# Fitting a minibinder to an acidic, aromatic sheet

How does a small protein grip a surface where negative charges sit among large aromatic rings? The rings offer area to pack against, but covering them can strip water from nearby carboxylates, which then need new polar partners. That is the problem posed by this site on a DUF3630 domain-containing protein from an unclassified Rheinheimera.

The target sequence, possibly one domain of the protein: MPMLVCFTEGQLLLQPSQPLPDPELLLPFFKNYLQNMPQLSQLQAEQGLDWLQIRFYFCNAVFALHYEHYSDSCWVEADNTTGAVLLSDLASLLQSNSALS

The starting binder, 90 residues long: SILILRLKTVEKDGRRYTFTLVVKKEKGGYFRIVMRIYDEVAVIYAPLNITEEEVIRLAKEFLRENGVKIEDLTEESKRKLERARRFLKQ

Predicted complex (target, then binder):
Amino acid sequence: MPMLVCFTEGQLLLQPSQPLPDPELLLPFFKNYLQNMPQLSQLQAEQGLDWLQIRFYFCNAVFALHYEHYSDSCWVEADNTTGAVLLSDLASLLQSNSALS
Amino acid sequence: SILILRLKTVEKDGRRYTFTLVVKKEKGGYFRIVMRIYDEVAVIYAPLNITEEEVIRLAKEFLRENGVKIEDLTEESKRKLERARRFLKQ
């Protein structure tokens, strides 16, 4: 599924081109999306009833993908300023859906 | 358009909180405001003329209900909160 990626105030807003799966399938969906990108590693997922977070490494920096159910929002943030300078590169990767086989 | 703020507290008594504030401008001409600390959430619908002062008041109330004070935010988080003003003035 392609993702439209917008850069907003130090964060990447992800907008799926198609409807997301039902809530119980969102974590597997996002994990699979990220797992198809070999440039990302060490995925660590956590979720509550109405939110989820997947932390991962890209270019030796830590990032987190978040989904917030009440706002229907998906975004990626860098854990620190080292990762922040890499957000444009990460955006290109996320938008291309280029974790091809 | 959407504003997403992730605001962190200084560590206190072995605890650190991340407060998430989402302000989303909806097609119908209103804001959807979502405030979250871990599993605690509040959703508020507000007119587009809501002031920054009122948004901050709502955030303070939510934090207080969850045992967190705004003065406990890190300096970086306080600066992020200041930047939210431009978004709300749209």

The binder approaches with four strands and a loop, facing the target's aromatic Trp51, Tyr70 and Trp75 and its acidic Asp50, Glu68, Asp72 and Glu77. All complexes here are models, and all binding outcomes are predicted from them rather than measured.

Each variant puts one or more mutations into the reference, meaning the best binder so far, which is initially the starting design.

## The strands and the loop beside the target's Trp51

Q: What happens when Arg36, on strand 3, is changed to Phe?

A: Computed binding goes down sharply. Arg36 forms salt bridges with the target's Asp50 and Glu68 while resting against its Trp51. A phenyl ring might suit the tryptophan but offers the acids nothing, which may be why no reliable complex emerges.

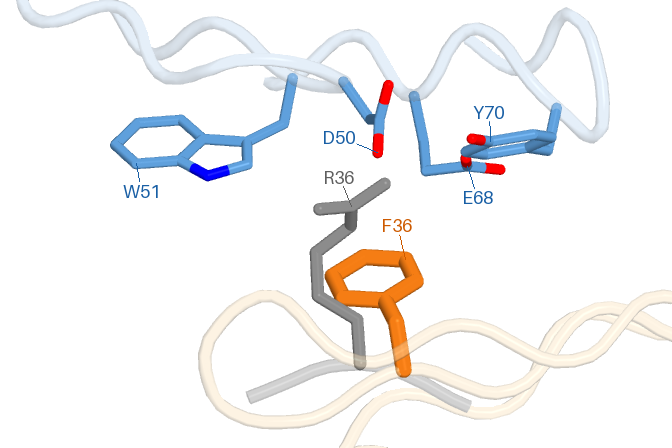
Arg36 to Phe, with the old side chain in gray, the new one in orange, and the target's Asp50, Trp51, Glu68 and Tyr70 in blue. Each close-up shows one of several predicted models, with close polar atoms joined by dashes; the text counts only contacts that most of the models share.

Q: How does Asp39 to Val, in the loop after strand 3, fare?

A: It scores far below the reference, with no dependable placement on the target. Asp39 sits near a like charge, the target's Asp50, but also hydrogen-bonds to its Trp51. Valine can neither repel the one nor bond to the other, and the loss appears to outweigh the relief.

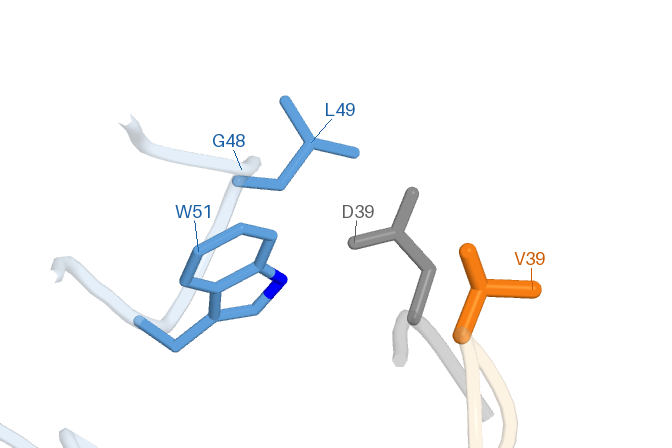
Asp39 to Val, overlaid on the reference pose near the target's Gly48, Leu49 and Trp51.

Q: What about Arg36 to His?

A: This variant underperforms badly in silico, and its binding mode is uncertain. Histidine can form hydrogen bonds, but it is shorter than arginine and mostly uncharged at neutral pH, so it probably cannot replace the bridges to the target's Asp50 and Glu68.

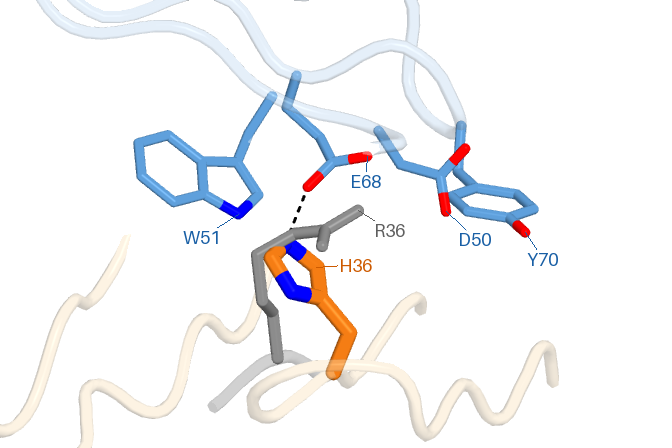
Arg36 to His beside the target's Asp50, Trp51, Glu68 and Tyr70.

Q: What comes of pairing Arg6 to His, on strand 1, with Val34 to Tyr, on strand 3?

A: The pair is computed to be unfavorable and gives no trustworthy pose. Arg6 lies against the target's Trp75 and forms a salt bridge with its Glu77, while Val34 fits against the target's Glu68, Tyr70 and Ser71. Lost charge or added bulk could each be responsible.

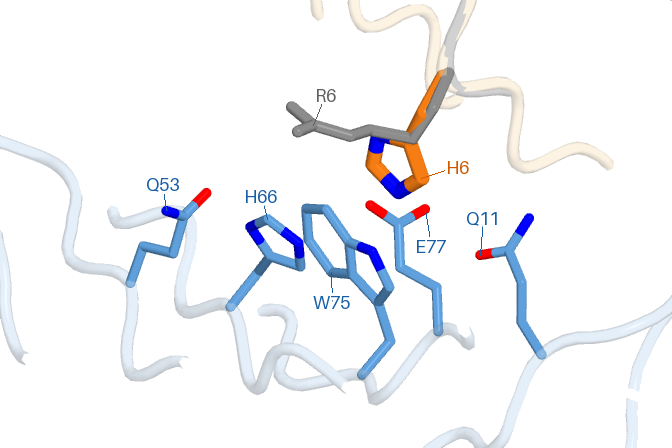
Arg6 to His, overlaid on the reference pose near the target's His66, Trp75 and Glu77.

Q: And if Arg6 to His comes with Val22 to Gln, on strand 2?

A: Computed binding goes down steeply, and the complex is poorly defined. Besides giving up the arginine, this variant puts a longer, polar group where valine touches the target's Ser71. Arg6 to His is never tested alone, so its share of the damage is unknown.

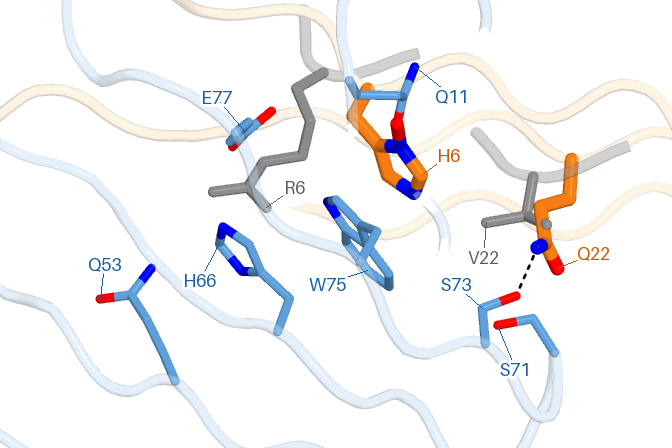
Arg6 to His and Val22 to Gln, with target residues including Ser71, Trp75 and Glu77.

Q: Back in the loop, what does Asp39 to Gly do?

A: It scores below the reference and finds no settled position. Like valine, glycine removes the charge near the target's Asp50 but has no side chain that can bond to its Trp51. Both results suggest that aspartate earns its place, through that bond or by shaping the loop.

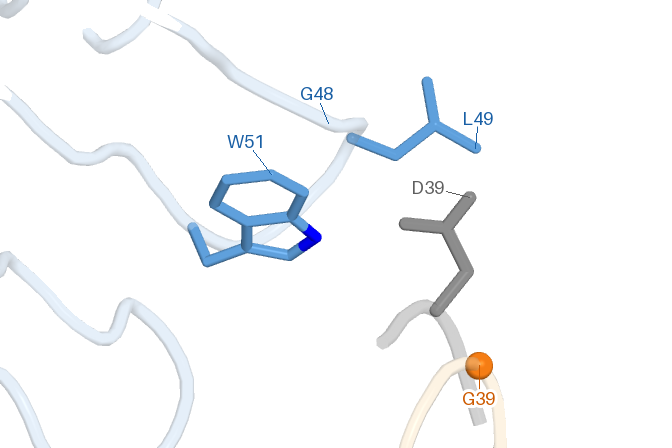
Asp39 to Gly beside the target's Gly48, Leu49 and Trp51.

## The second helix and the strand contacts

Q: What is the effect of Arg86 to Leu, on helix 2?

A: The variant underperforms in silico and cannot be placed with confidence. Arg86 only grazes the target's Glu9, so the contacts do little to explain the drop.

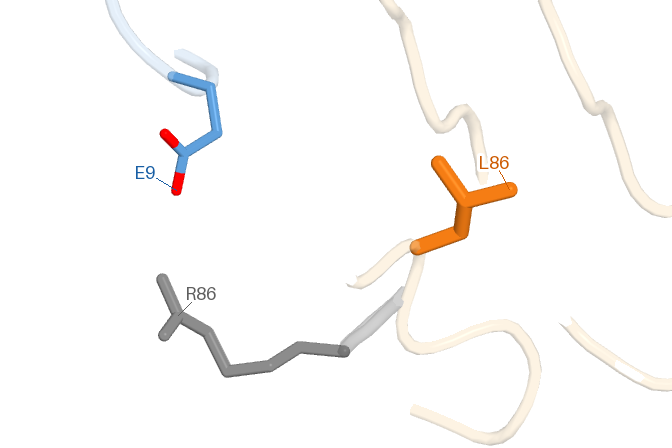
Arg86 to Leu, overlaid on the reference pose near the target's Glu9.

Q: How do Lys24 to Arg, on strand 2, and Arg83 to Phe, on helix 2, do together?

A: They are computed to be strongly unfavorable, leaving the binding mode unresolved. Lys24 donates a hydrogen bond to the backbone of the target's Ser71, whereas Arg83 has no lasting partner. Arginine's broader tip might spoil that bond, or phenylalanine might disturb the binder itself.

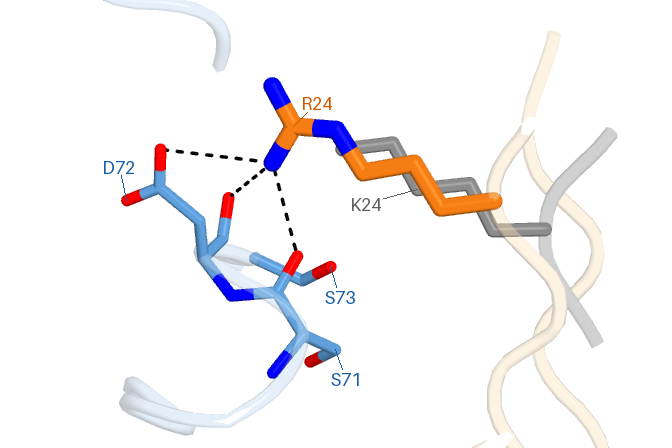
Lys24 to Arg beside the target's Ser71, Asp72 and Ser73.

Q: What about Arg83 to Ser alone?

A: It scores about level with the reference and is not kept. Neither side chain holds on to the target, and a new contact between the binder's Leu3 and the target's Glu9 brings no evident benefit.

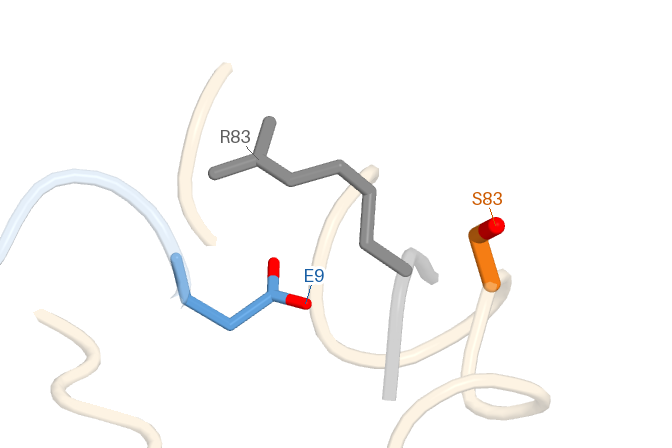
Arg83 to Ser near the target's Glu9.

Q: What happens when Arg6 to Met accompanies Arg86 to Leu?

A: Computed binding is essentially unchanged, so the reference stays. Met6 lies against the target's His66, Trp75 and Glu77, and the binder's Lys8 takes over the salt bridge to that glutamate. Leu86 makes no steady contact, and the binder's Arg32 loses its bridge to the target's Asp72. A long, flexible side chain may suffice at position 6 if a neighbor supplies the charge. Why Leu86 is tolerated here but not alone is unclear.

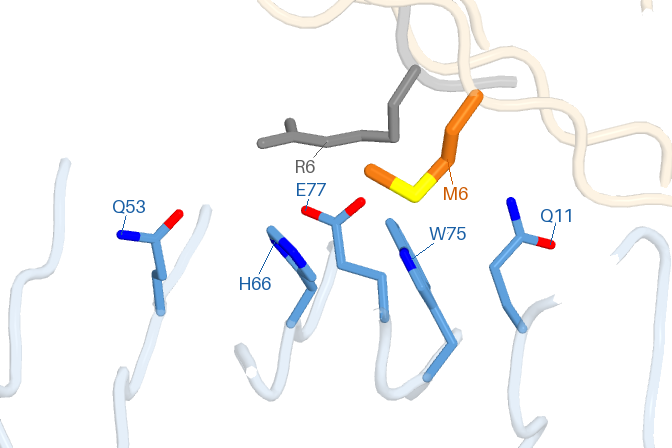
Arg6 to Met, with target residues including His66, Trp75 and Glu77.

Q: How does strand 3 respond to Val34 to Glu?

A: The variant scores far below the reference and yields no convincing complex. Valine packs against the target's Glu68, Tyr70 and Ser71. A glutamate here would probably be partly buried beside another acid, paying for both lost water and repulsion.

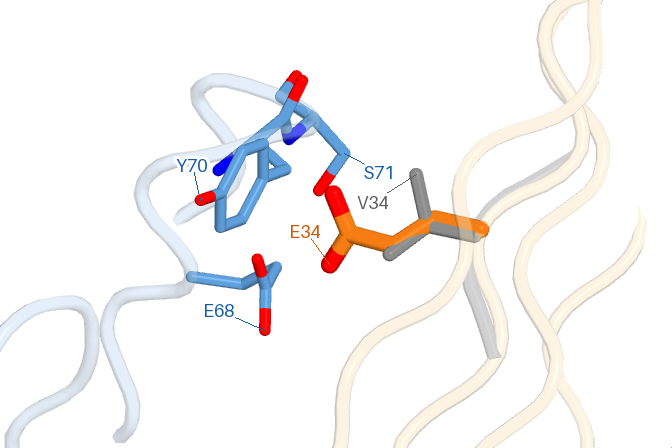
Val34 to Glu, overlaid on the reference pose near the target's Glu68, Tyr70 and Ser71.

Q: What does Arg86 to Lys change?

A: It performs much like the reference in silico and is set aside. The faint contact with the target's Glu9 fades, the binder's Leu3 touches that residue instead, and the binder's Ile4 stops packing against the target's Gln11. Keeping the charge may help, although the Met6 and Leu86 pair manages without it.

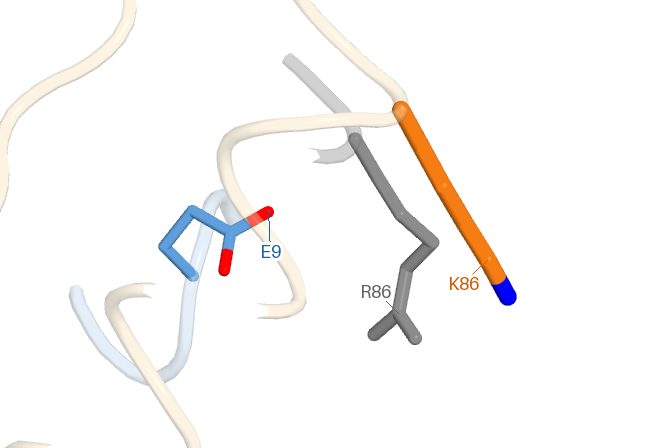
Arg86 to Lys near the target's Glu9.

## The strands facing the target's Glu68 and Ser71

Q: What follows from Val22 to Leu?

A: Computed binding goes down, and the pose becomes uncertain. Leucine is still hydrophobic, but it is larger and less inclined to form strands. The space beside the target's Ser71 may favor a compact residue, which also fits the variant containing Gln22.

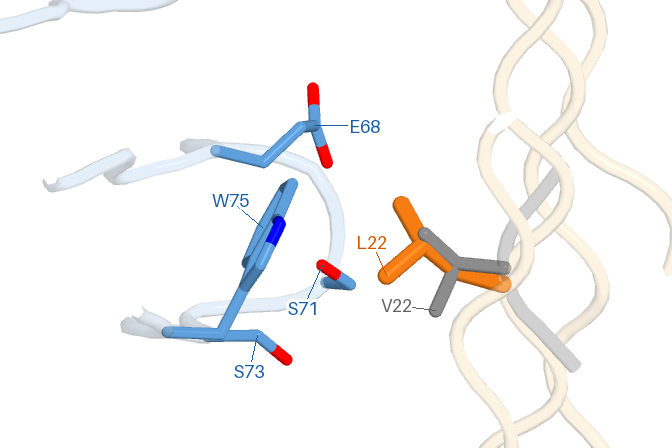
Val22 to Leu beside the target's Glu68, Ser71, Ser73 and Trp75.

Q: How does Arg36 to Lys compare?

A: It underperforms by a wide margin in silico, with no reliable docking. Charge alone seems insufficient. Arginine's flat guanidinium group can share hydrogen bonds between the target's Asp50 and Glu68 while the side chain lies against its Trp51, a combination that Lys, His and Phe are all unlikely to match.

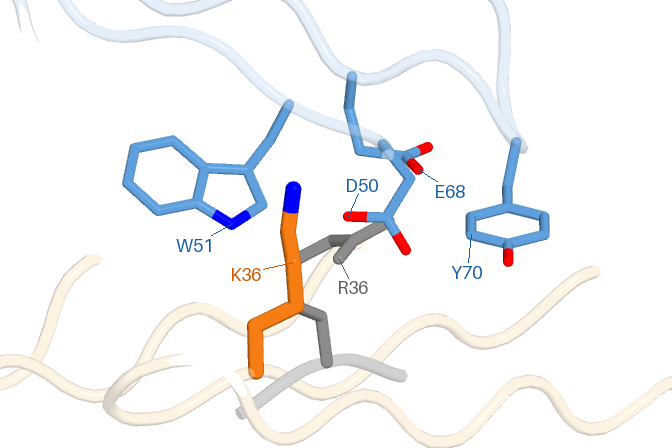
Arg36 to Lys beside the target's Asp50, Trp51, Glu68 and Tyr70.

Q: On the same strand, what does Arg32 to Glu do?

A: This mutation is computed to be highly unfavorable, and no clear binding mode remains. Arg32 hydrogen-bonds to the backbone of the target's Tyr70 and pairs with its Asp72. Glutamate can replace neither interaction and probably adds repulsion from the acidic surface.

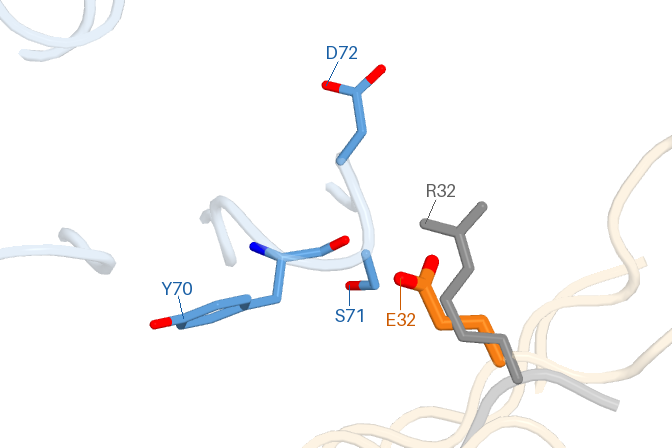
Arg32 to Glu beside the target's Tyr70, Ser71 and Asp72.

## The contact face and the scaffold around it

Q: What happens with Phe19 to Leu, on strand 2?

A: Computed binding goes up sharply, and this variant becomes the reference. Neither residue has a steady contact with the target. Elsewhere, the binder's Arg36 gains packing against the target's Asp50 and a hydrogen bond to its backbone, while the binder's Arg32 loses its bridge to the target's Asp72. The effect looks indirect, perhaps a change in how the binder's sheet settles.

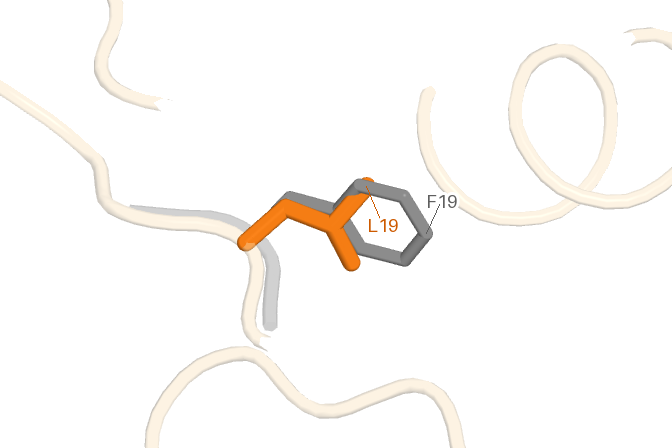
Phe19 to Leu, with no target residue close enough to draw.

Q: With Leu19 in place, how does Ala84 to Ile, on helix 2, fare?

A: It outperforms the reference in silico and is carried forward. Position 84 has no regular target partner before or after, but its neighbors now engage the target's Glu9: Arg83 through packing and a hydrogen bond to the backbone, Arg86 through a salt bridge. The binder's Ile2 meanwhile leaves the target's Leu13. The larger side chain may reposition the helix.

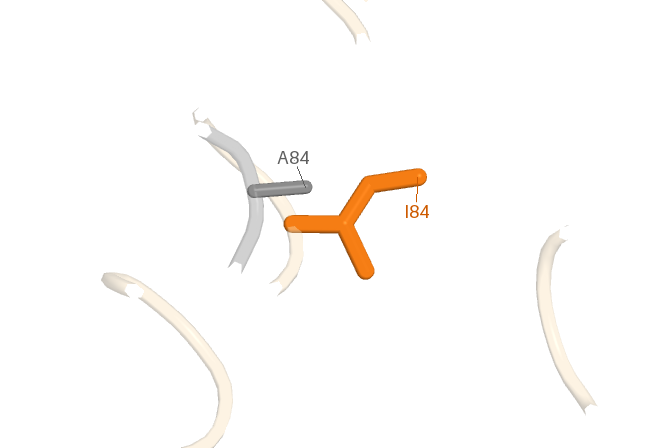
Ala84 to Ile, with no target residue near enough to show.

Q: What comes of adding Arg32 to Leu together with Val68 to Ile, in a binder loop?

A: The pair scores above the reference, and both mutations are kept. Leu32 packs against the target's Ser71, replacing the hydrogen bond to its Tyr70, while the binder's position 68 still makes no steady contact. The binder's Val34 regains packing against the target's Glu68, and Arg83 loses its bond to the backbone of the target's Glu9. With its salt bridge already gone, Arg32 may be replaceable by a neutral residue, but neither mutation can be credited alone.

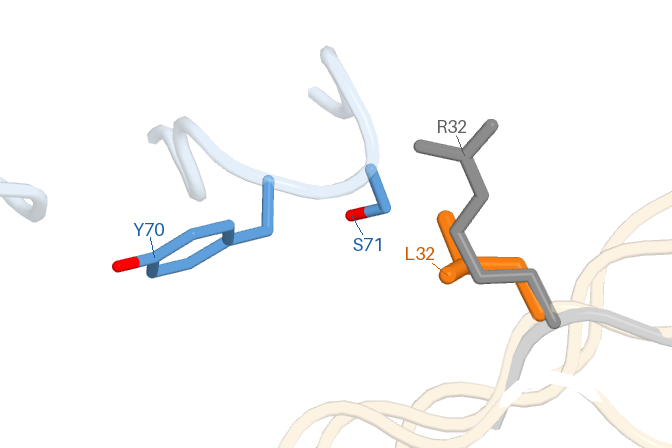
Arg32 to Leu beside the target's Tyr70 and Ser71.

Q: What does Tyr38 to Glu do in the loop after strand 3?

A: Computed binding holds about steady, and the mutation is not adopted. The ring's packing against the target's Trp51 disappears, but the backbone hydrogen bond to that residue survives. The main chain may matter more than the side chain here.

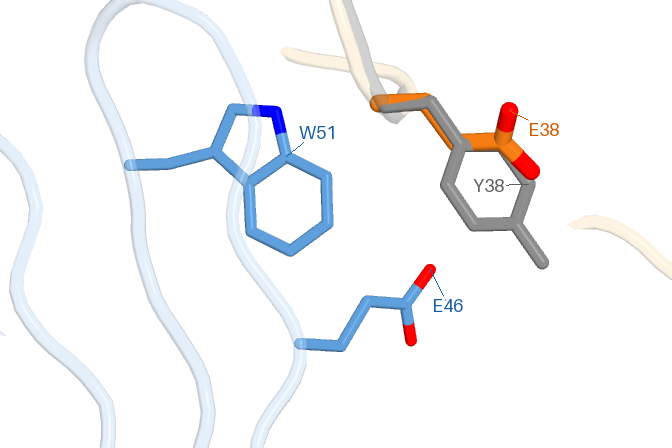
Tyr38 to Glu beside the target's Glu46 and Trp51.

## The whole interface

The best design carries Phe19 to Leu, Arg32 to Leu, Val68 to Ile and Ala84 to Ile. It scores far above the starting binder in silico, and its interface is modeled with confidence.

Its sequence: SILILRLKTVEKDGRRYTLTLVVKKEKGGYFLIVMRIYDEVAVIYAPLNITEEEVIRLAKEFLRENGIKIEDLTEESKRKLERIRRFLKQ

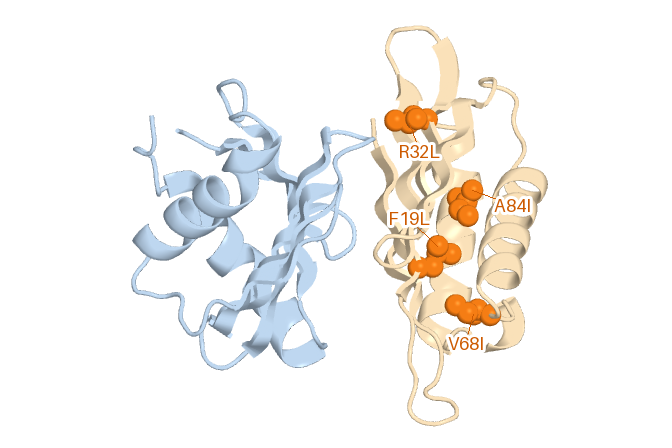
The final complex, with the target in pale blue, the binder in pale orange and the mutated side chains as orange spheres.

The predictions favor arginine at binder position 36, bridging the target's Asp50 and Glu68 beside its Trp51. They also favor Asp39 and a backbone hydrogen bond from position 38, both engaging that tryptophan. Compact hydrophobic residues suit the strands: the binder's Val34, Val41 and Val43 cover the target's Tyr70, and Val22 is best left small. The binder's Ile4, Thr20 and Arg6 cover the target's Trp75, with a positive charge at or near position 6 to meet its Glu77.

Around this center, the binder's Lys24 and Leu32 meet the target's Ser71, and its Arg83 and Arg86 pair with the target's Glu9. Away from direct contact, the models prefer Leu19 and Ile84, so the supporting scaffold deserves attention too. They argue against acids at binder positions 32 and 34, against stripping the polar side chain from position 39, and against assuming that lysine can stand in for Arg36.